Minibinder mutations against ATPase inhibitor subunit zeta

A helical phenylalanine, met by aromatic rings from the starting binder, distinguishes this site on ATPase inhibitor subunit zeta from Inquilinus. Beside it, another helical stretch of the target presents alanines and valines among acidic residues.

Target sequence: MTSLDSRERAIEAAFQHDQETAFRIRTRRDRLLGFWAAELIGFAGAVADAYAADLVAEGVEQRQGSAIARKVRHDLAAHGVSLSAHRLGRKIDALERLARQQVMDESGALAKE

Starting 69-residue minibinder: PLTEKEKEIKIKAAKRLLRVAAKAFDRMSERFEEAESSGNSGENESEIQTDAFFVIYLLELAIELLAAQ

The two are predicted to dock like this:
């Protein structure tokens, strides 16, 4: 059994919280990306929900962010929507910023005065 | 209302989320076994907690998907 002082325990708790926060942001980003792509394709309701959920699952299974971008570009192209890799990358970056804001708002409800 | 095709699409997506959650659970179980065998508990405990968080998140998303109509 490791005996940790209170400083080391605080560092470990912060690290785990950061990992959970990063996961929340990434999955929120992928879910938002899925809804955005679904809208461009013309998916709605249950189909849009399922597409976004499948994209989240893809992101968890594939640890590389490029896999998500490739899948979305492929799906868009398959439905007649052409988007450059550069433009998609910019959209993913924007959605990551939005996802971070949403996650921080949700986790900061108690801390925000 | 949802068509039968739309219901099948939602079920398929939920099953995928459950399969990914099951993989995370299996990793968690393996780390539990390794920690008990080796007595090296500190590092594995943090990873076990992270896996548990992923499993819970993925299960909640699957439930949400199946409950939405």

All structures and binding effects described here are computed predictions, and none has been measured.

The binder engages the target with two helices. The first runs along target residues Ala46 to Glu61, while the second sets Phe53, Phe54 and Tyr57 against target Phe23. All mutations are in the binder, and each variant is built on, and compared with, the best design so far.

Variant 1. With p.Tyr57Val, predicted binding is unchanged. Valine keeps the second helix in contact with target Phe23 and Thr27 but cannot make tyrosine's hydrogen bond to Thr27. That bond may be dispensable, or offset by gains elsewhere, such as a salt bridge from binder Lys10 to target Asp49. Tyr57 stays.

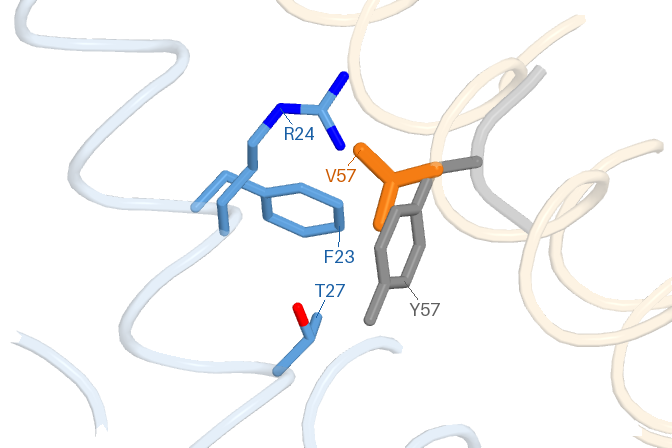
The mutation p.Tyr57Val beside target Phe23, Arg24 and Thr27, with the old side chain gray, the new one orange and target residues blue. In every panel, a dashed line is a polar contact in that particular model; the discussion ignores those that don't recur across predictions.

Variant 2. The mutation p.Leu61Trp is predicted to be deleterious and is dropped. Leucine on the second helix rests against target Val56, whereas tryptophan also reaches Arg31, Ala52 and Ala53. The wider contact does not explain the result, though the bulky ring may shift the binder, whose Leu2 leaves target Ala46.

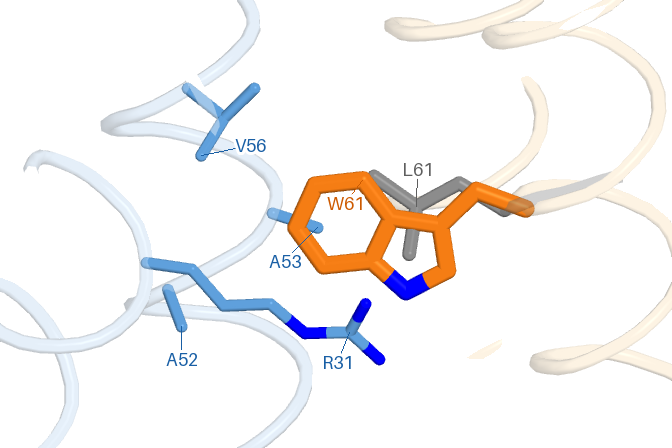
The mutation p.Leu61Trp with target Arg31, Ala52, Ala53 and Val56.

Variant 3. With p.Lys10Val, the modelled interface improves, giving a new best design so far. Both side chains touch target Ala46 from the first helix, and binder Gln69 now joins in. A compact, nonpolar residue plausibly suits alanine's methyl group better than a long, charged one.

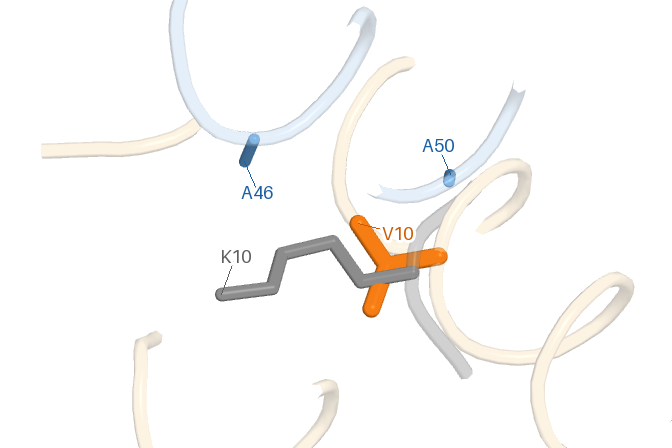
The mutation p.Lys10Val near target Ala46 and Ala50.

Variant 4. On the second helix, p.Gln49Phe is predicted to be neutral. The ring lies against target Gln16 just as glutamine does and finds no further partner, so the added hydrophobic surface appears to go unused. Gln49 is retained.

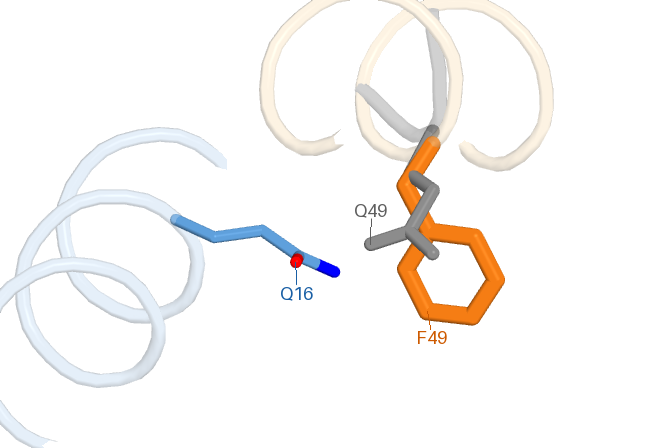
The mutation p.Gln49Phe beside target Gln16.

Variant 5. The charge reversal p.Glu6Lys is expected to hurt and is discarded. Glutamate, early in the first helix, only grazes target Val47. Lysine makes fuller contact, but binder Gln69 loses its hold on target Ala46. That loss may contribute, as might extra positive charge in an already lysine-rich helix.

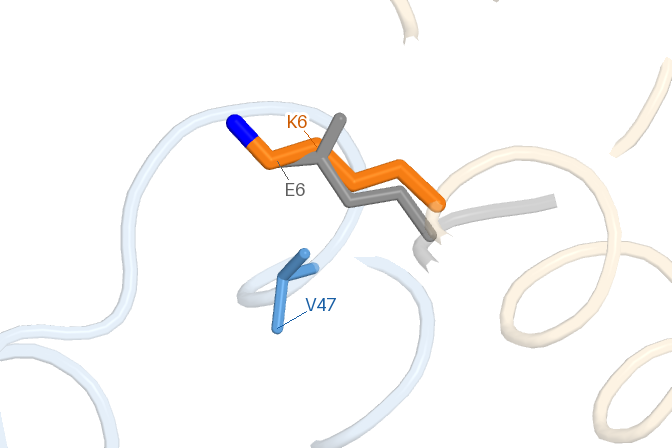
The mutation p.Glu6Lys beside target Val47.

Variant 6. In the first helix, p.Val20Leu is predicted to stabilize the complex and is carried forward. Leucine meets the same target residues as valine: Ala57, Val60 and Glu61. Its longer reach and greater preference for helices may improve the fit, and binder Leu65 also gains contact with target Ala53.

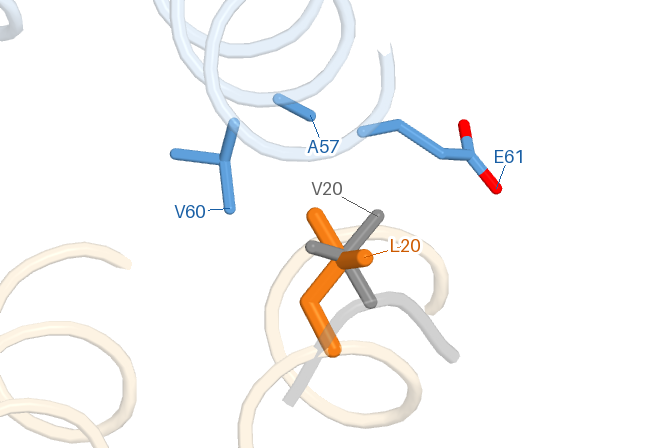
The mutation p.Val20Leu with target Ala57, Val60 and Glu61.

Variant 7. The pair p.Ala13Val + p.Ser46Arg leaves predicted binding unchanged. On the first helix, valine extends alanine's contact with target Ala50 to Ala53 and Asp54. On the second, arginine replaces a scarcely engaged serine and forms a salt bridge with target Glu12. These contacts bring no evident net gain, and neither mutation is kept.

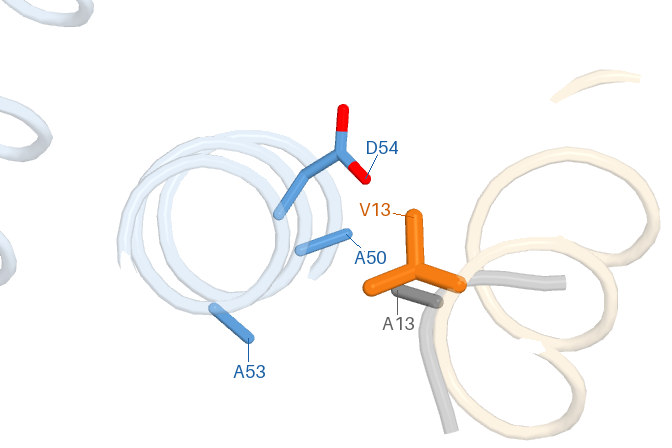
The mutation p.Ala13Val with target Ala50, Ala53 and Asp54.

Variant 8. With p.Phe53Pro + p.Glu64Phe, the modelled interface deteriorates, and both are dropped. Binder Phe53 covers target Glu20, Phe23 and Arg24, while proline only brushes Glu20. Position 64 trades a salt bridge to target Arg31 for contact with Asp49. Proline may also distort the second helix, which loses hydrogen bonds to target Gln19 and Thr27, but the two mutations' effects cannot be separated.

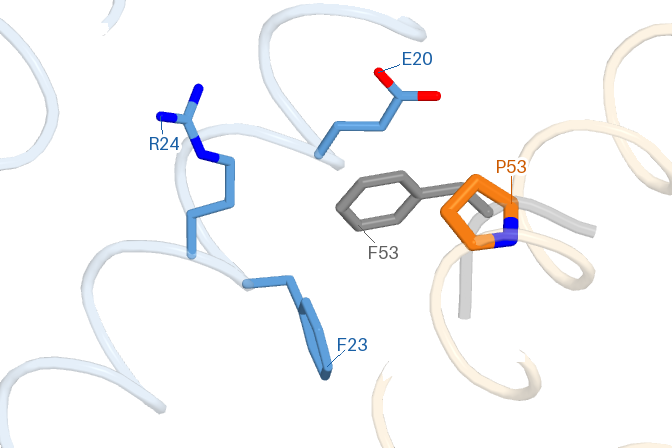
The mutation p.Phe53Pro near target Glu20, Phe23 and Arg24.

Variant 9. Combining p.Val10Met + p.Arg16His greatly reduces predicted binding, so neither is adopted. Methionine keeps target Ala46 and adds Ala50. Arg16, on the binder's first helix, forms salt bridges with target Asp54, Glu58 and Glu61, whereas the shorter, mostly uncharged histidine offers hydrogen bonds to Asp54 and Glu61. Lost charge pairing is the likeliest cause, although methionine may share responsibility.

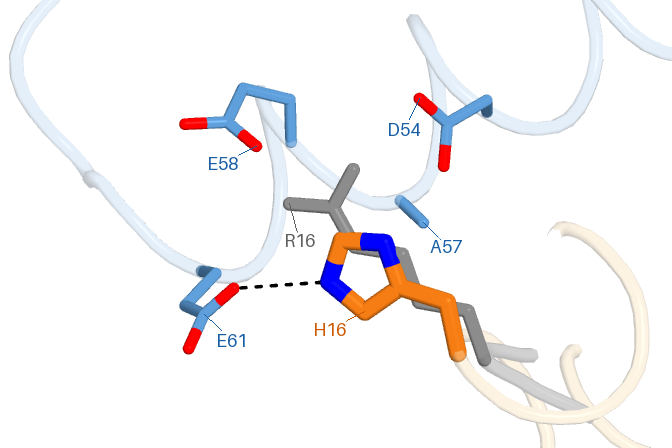
The mutation p.Arg16His with target Asp54, Ala57, Glu58 and Glu61.

Variant 10. The second-helix pair p.Phe54Glu + p.Leu61Phe is predicted to be beneficial, and both enter the best design so far. Glutamate preserves contact with target Phe23 and adds a salt bridge to Arg63. Leu61 by now only skims target Arg31 and Val56, while phenylalanine settles against both and against Ala53. This ring may fit where tryptophan is too large, but either mutation could account for the gain.

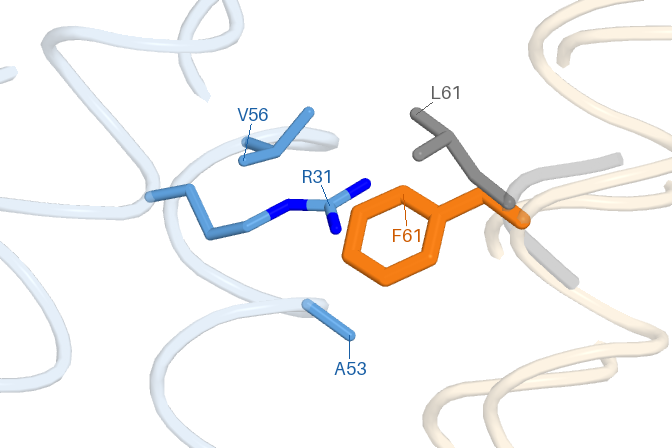
The mutation p.Leu61Phe with target Arg31, Ala53 and Val56.

Variant 11. In the loop between the binder's helices, p.Gly42Arg is expected neither to help nor to hurt. Glycine has no lasting target contact. Arginine pairs with target Glu12 but also approaches the positive Arg9, so attraction and repulsion may cancel. Gly42 stays.

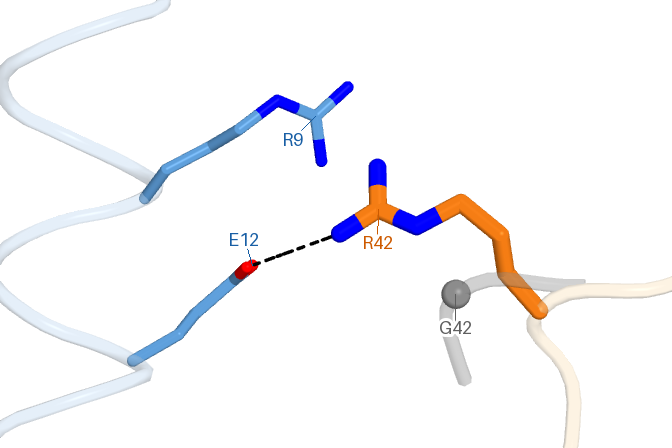
The mutation p.Gly42Arg near target Arg9 and Glu12.

Variant 12. After p.Ala13Ile, predicted binding is about the same, and alanine remains. Like valine at this position, isoleucine reaches beyond target Ala50 to Ala53 and Asp54. Both residues branch close to the backbone and suit helices less well than alanine, which could offset the added contact.

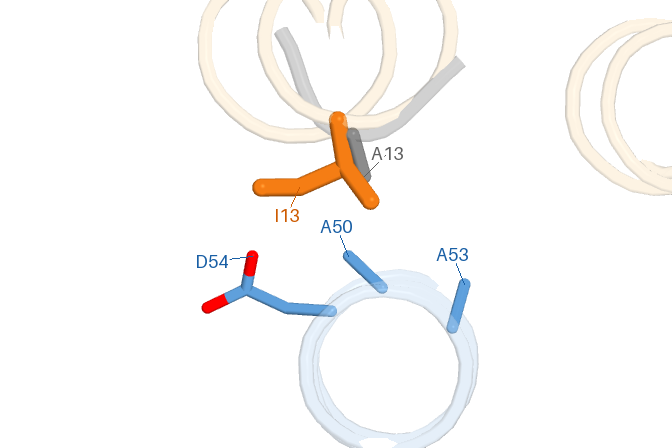
The mutation p.Ala13Ile with target Ala50, Ala53 and Asp54.

Variant 13. On its own, p.Ser46Arg is predicted to be neutral and is not kept. Serine lightly touches target Glu12, Phe15 and Gln16. Arginine here leans on Phe15 instead of pairing with Glu12, which suggests that it has no strongly preferred place at this edge of the site.

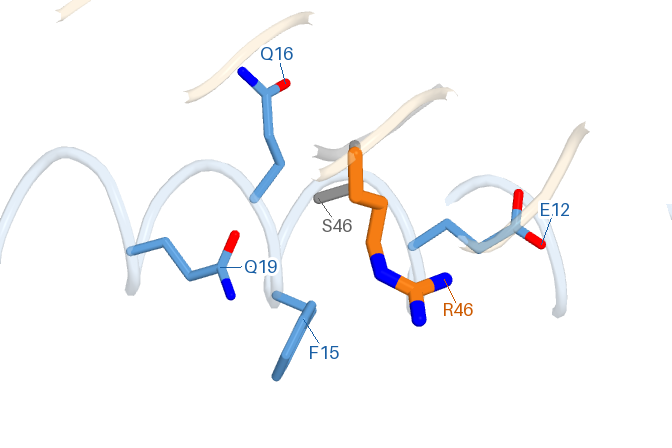
The mutation p.Ser46Arg near target Glu12, Phe15, Gln16 and Gln19.

Variant 14. With p.Ser46Arg + p.Phe53Leu, the modelled interface neither improves nor deteriorates. Arginine now lies against target Phe15 and Gln19. Leucine holds target Glu20 and Phe23 but gives up Arg24, so an aromatic ring at binder position 53 seems unnecessary in this combination. Neither mutation is carried forward.

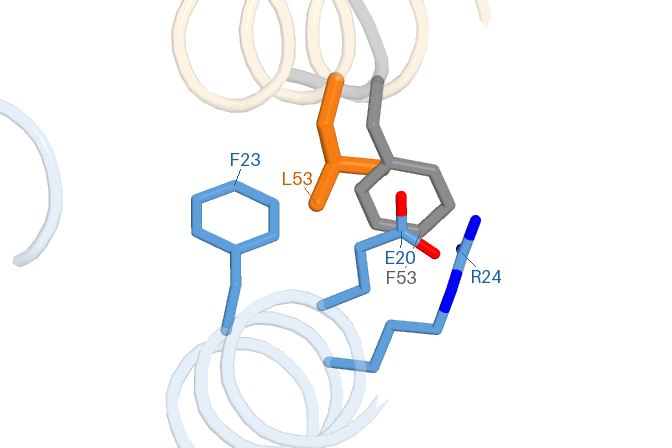
The mutation p.Phe53Leu near target Glu20, Phe23 and Arg24.

Variant 15. The first-helix mutation p.Leu17Ile makes no appreciable difference to predicted binding. Either isomer supplies a nonpolar surface for target Ala57. Salt bridges from binder Arg16 to target Asp54 and from binder Glu64 to target Arg31 disappear, suggesting that neither is essential. Leu17 stays.

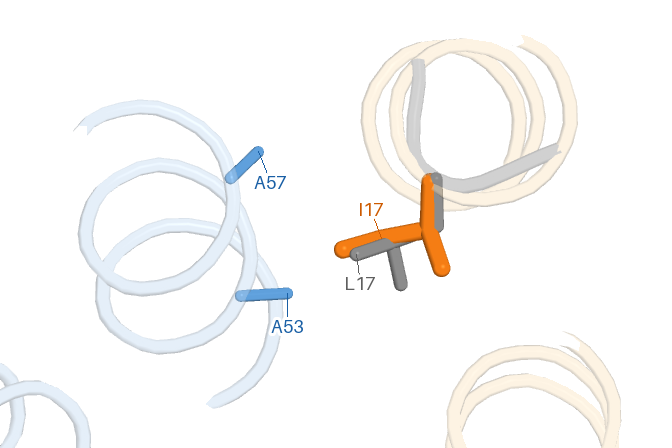
The mutation p.Leu17Ile near target Ala53 and Ala57.

Variant 16. Together, p.Phe53Thr + p.Leu65Phe are predicted to be neutral and are not adopted. Threonine loses target Arg24 but still touches Glu20 and Phe23, adding a hydrogen bond to Glu20. Near the end of the second helix, phenylalanine extends leucine's contact with target Asp49 to Ala50 and Ala53. Binder Leu2 and Val10 meanwhile part from target Ala46, so gains and losses may balance.

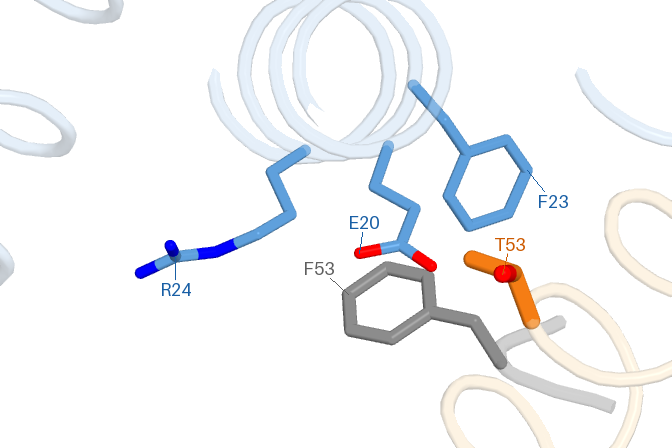
The mutation p.Phe53Thr near target Glu20, Phe23 and Arg24.

The best design overall is variant 10, carrying p.Lys10Val + p.Val20Leu + p.Phe54Glu + p.Leu61Phe. Its predicted binding is greatly improved over the start, and its interface is modelled with confidence.

Final sequence: PLTEKEKEIVIKAAKRLLRLAAKAFDRMSERFEEAESSGNSGENESEIQTDAFEVIYLLEFAIELLAAQ

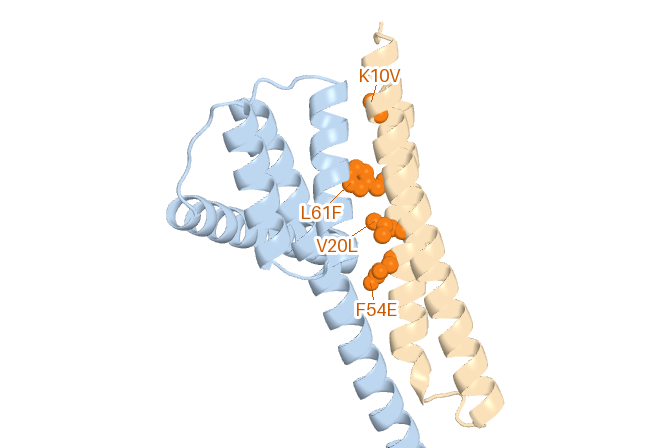
The whole final complex, with the target pale blue, the binder pale orange and side chains that differ from the start as orange spheres.

On the binder's first helix, the predictions favor nonpolar side chains sized to the target's alanines and valines: valine at position 10 against target Ala46, leucine or isoleucine at 17 against Ala57, and leucine at 20 against Ala57 and Val60. They also appear to favor a long, positive side chain at 16, facing target Asp54, Glu58 and Glu61, although that evidence comes from a double mutation.

On the second helix, they favor glutamate at 54, beside target Phe23 and Arg63, together with phenylalanine at 61, over Arg31, Ala53 and Val56. Binder positions 53 and 57 cover target Phe23, and smaller residues that preserve this contact are tolerated in the variants tried. Enlarging position 13 or placing arginine at 42 or 46 adds contacts without predicted benefit. The predictions argue against tryptophan at 61, lysine at 6, proline at 53 combined with phenylalanine at 64 and, most strongly, histidine at 16 combined with methionine at 10.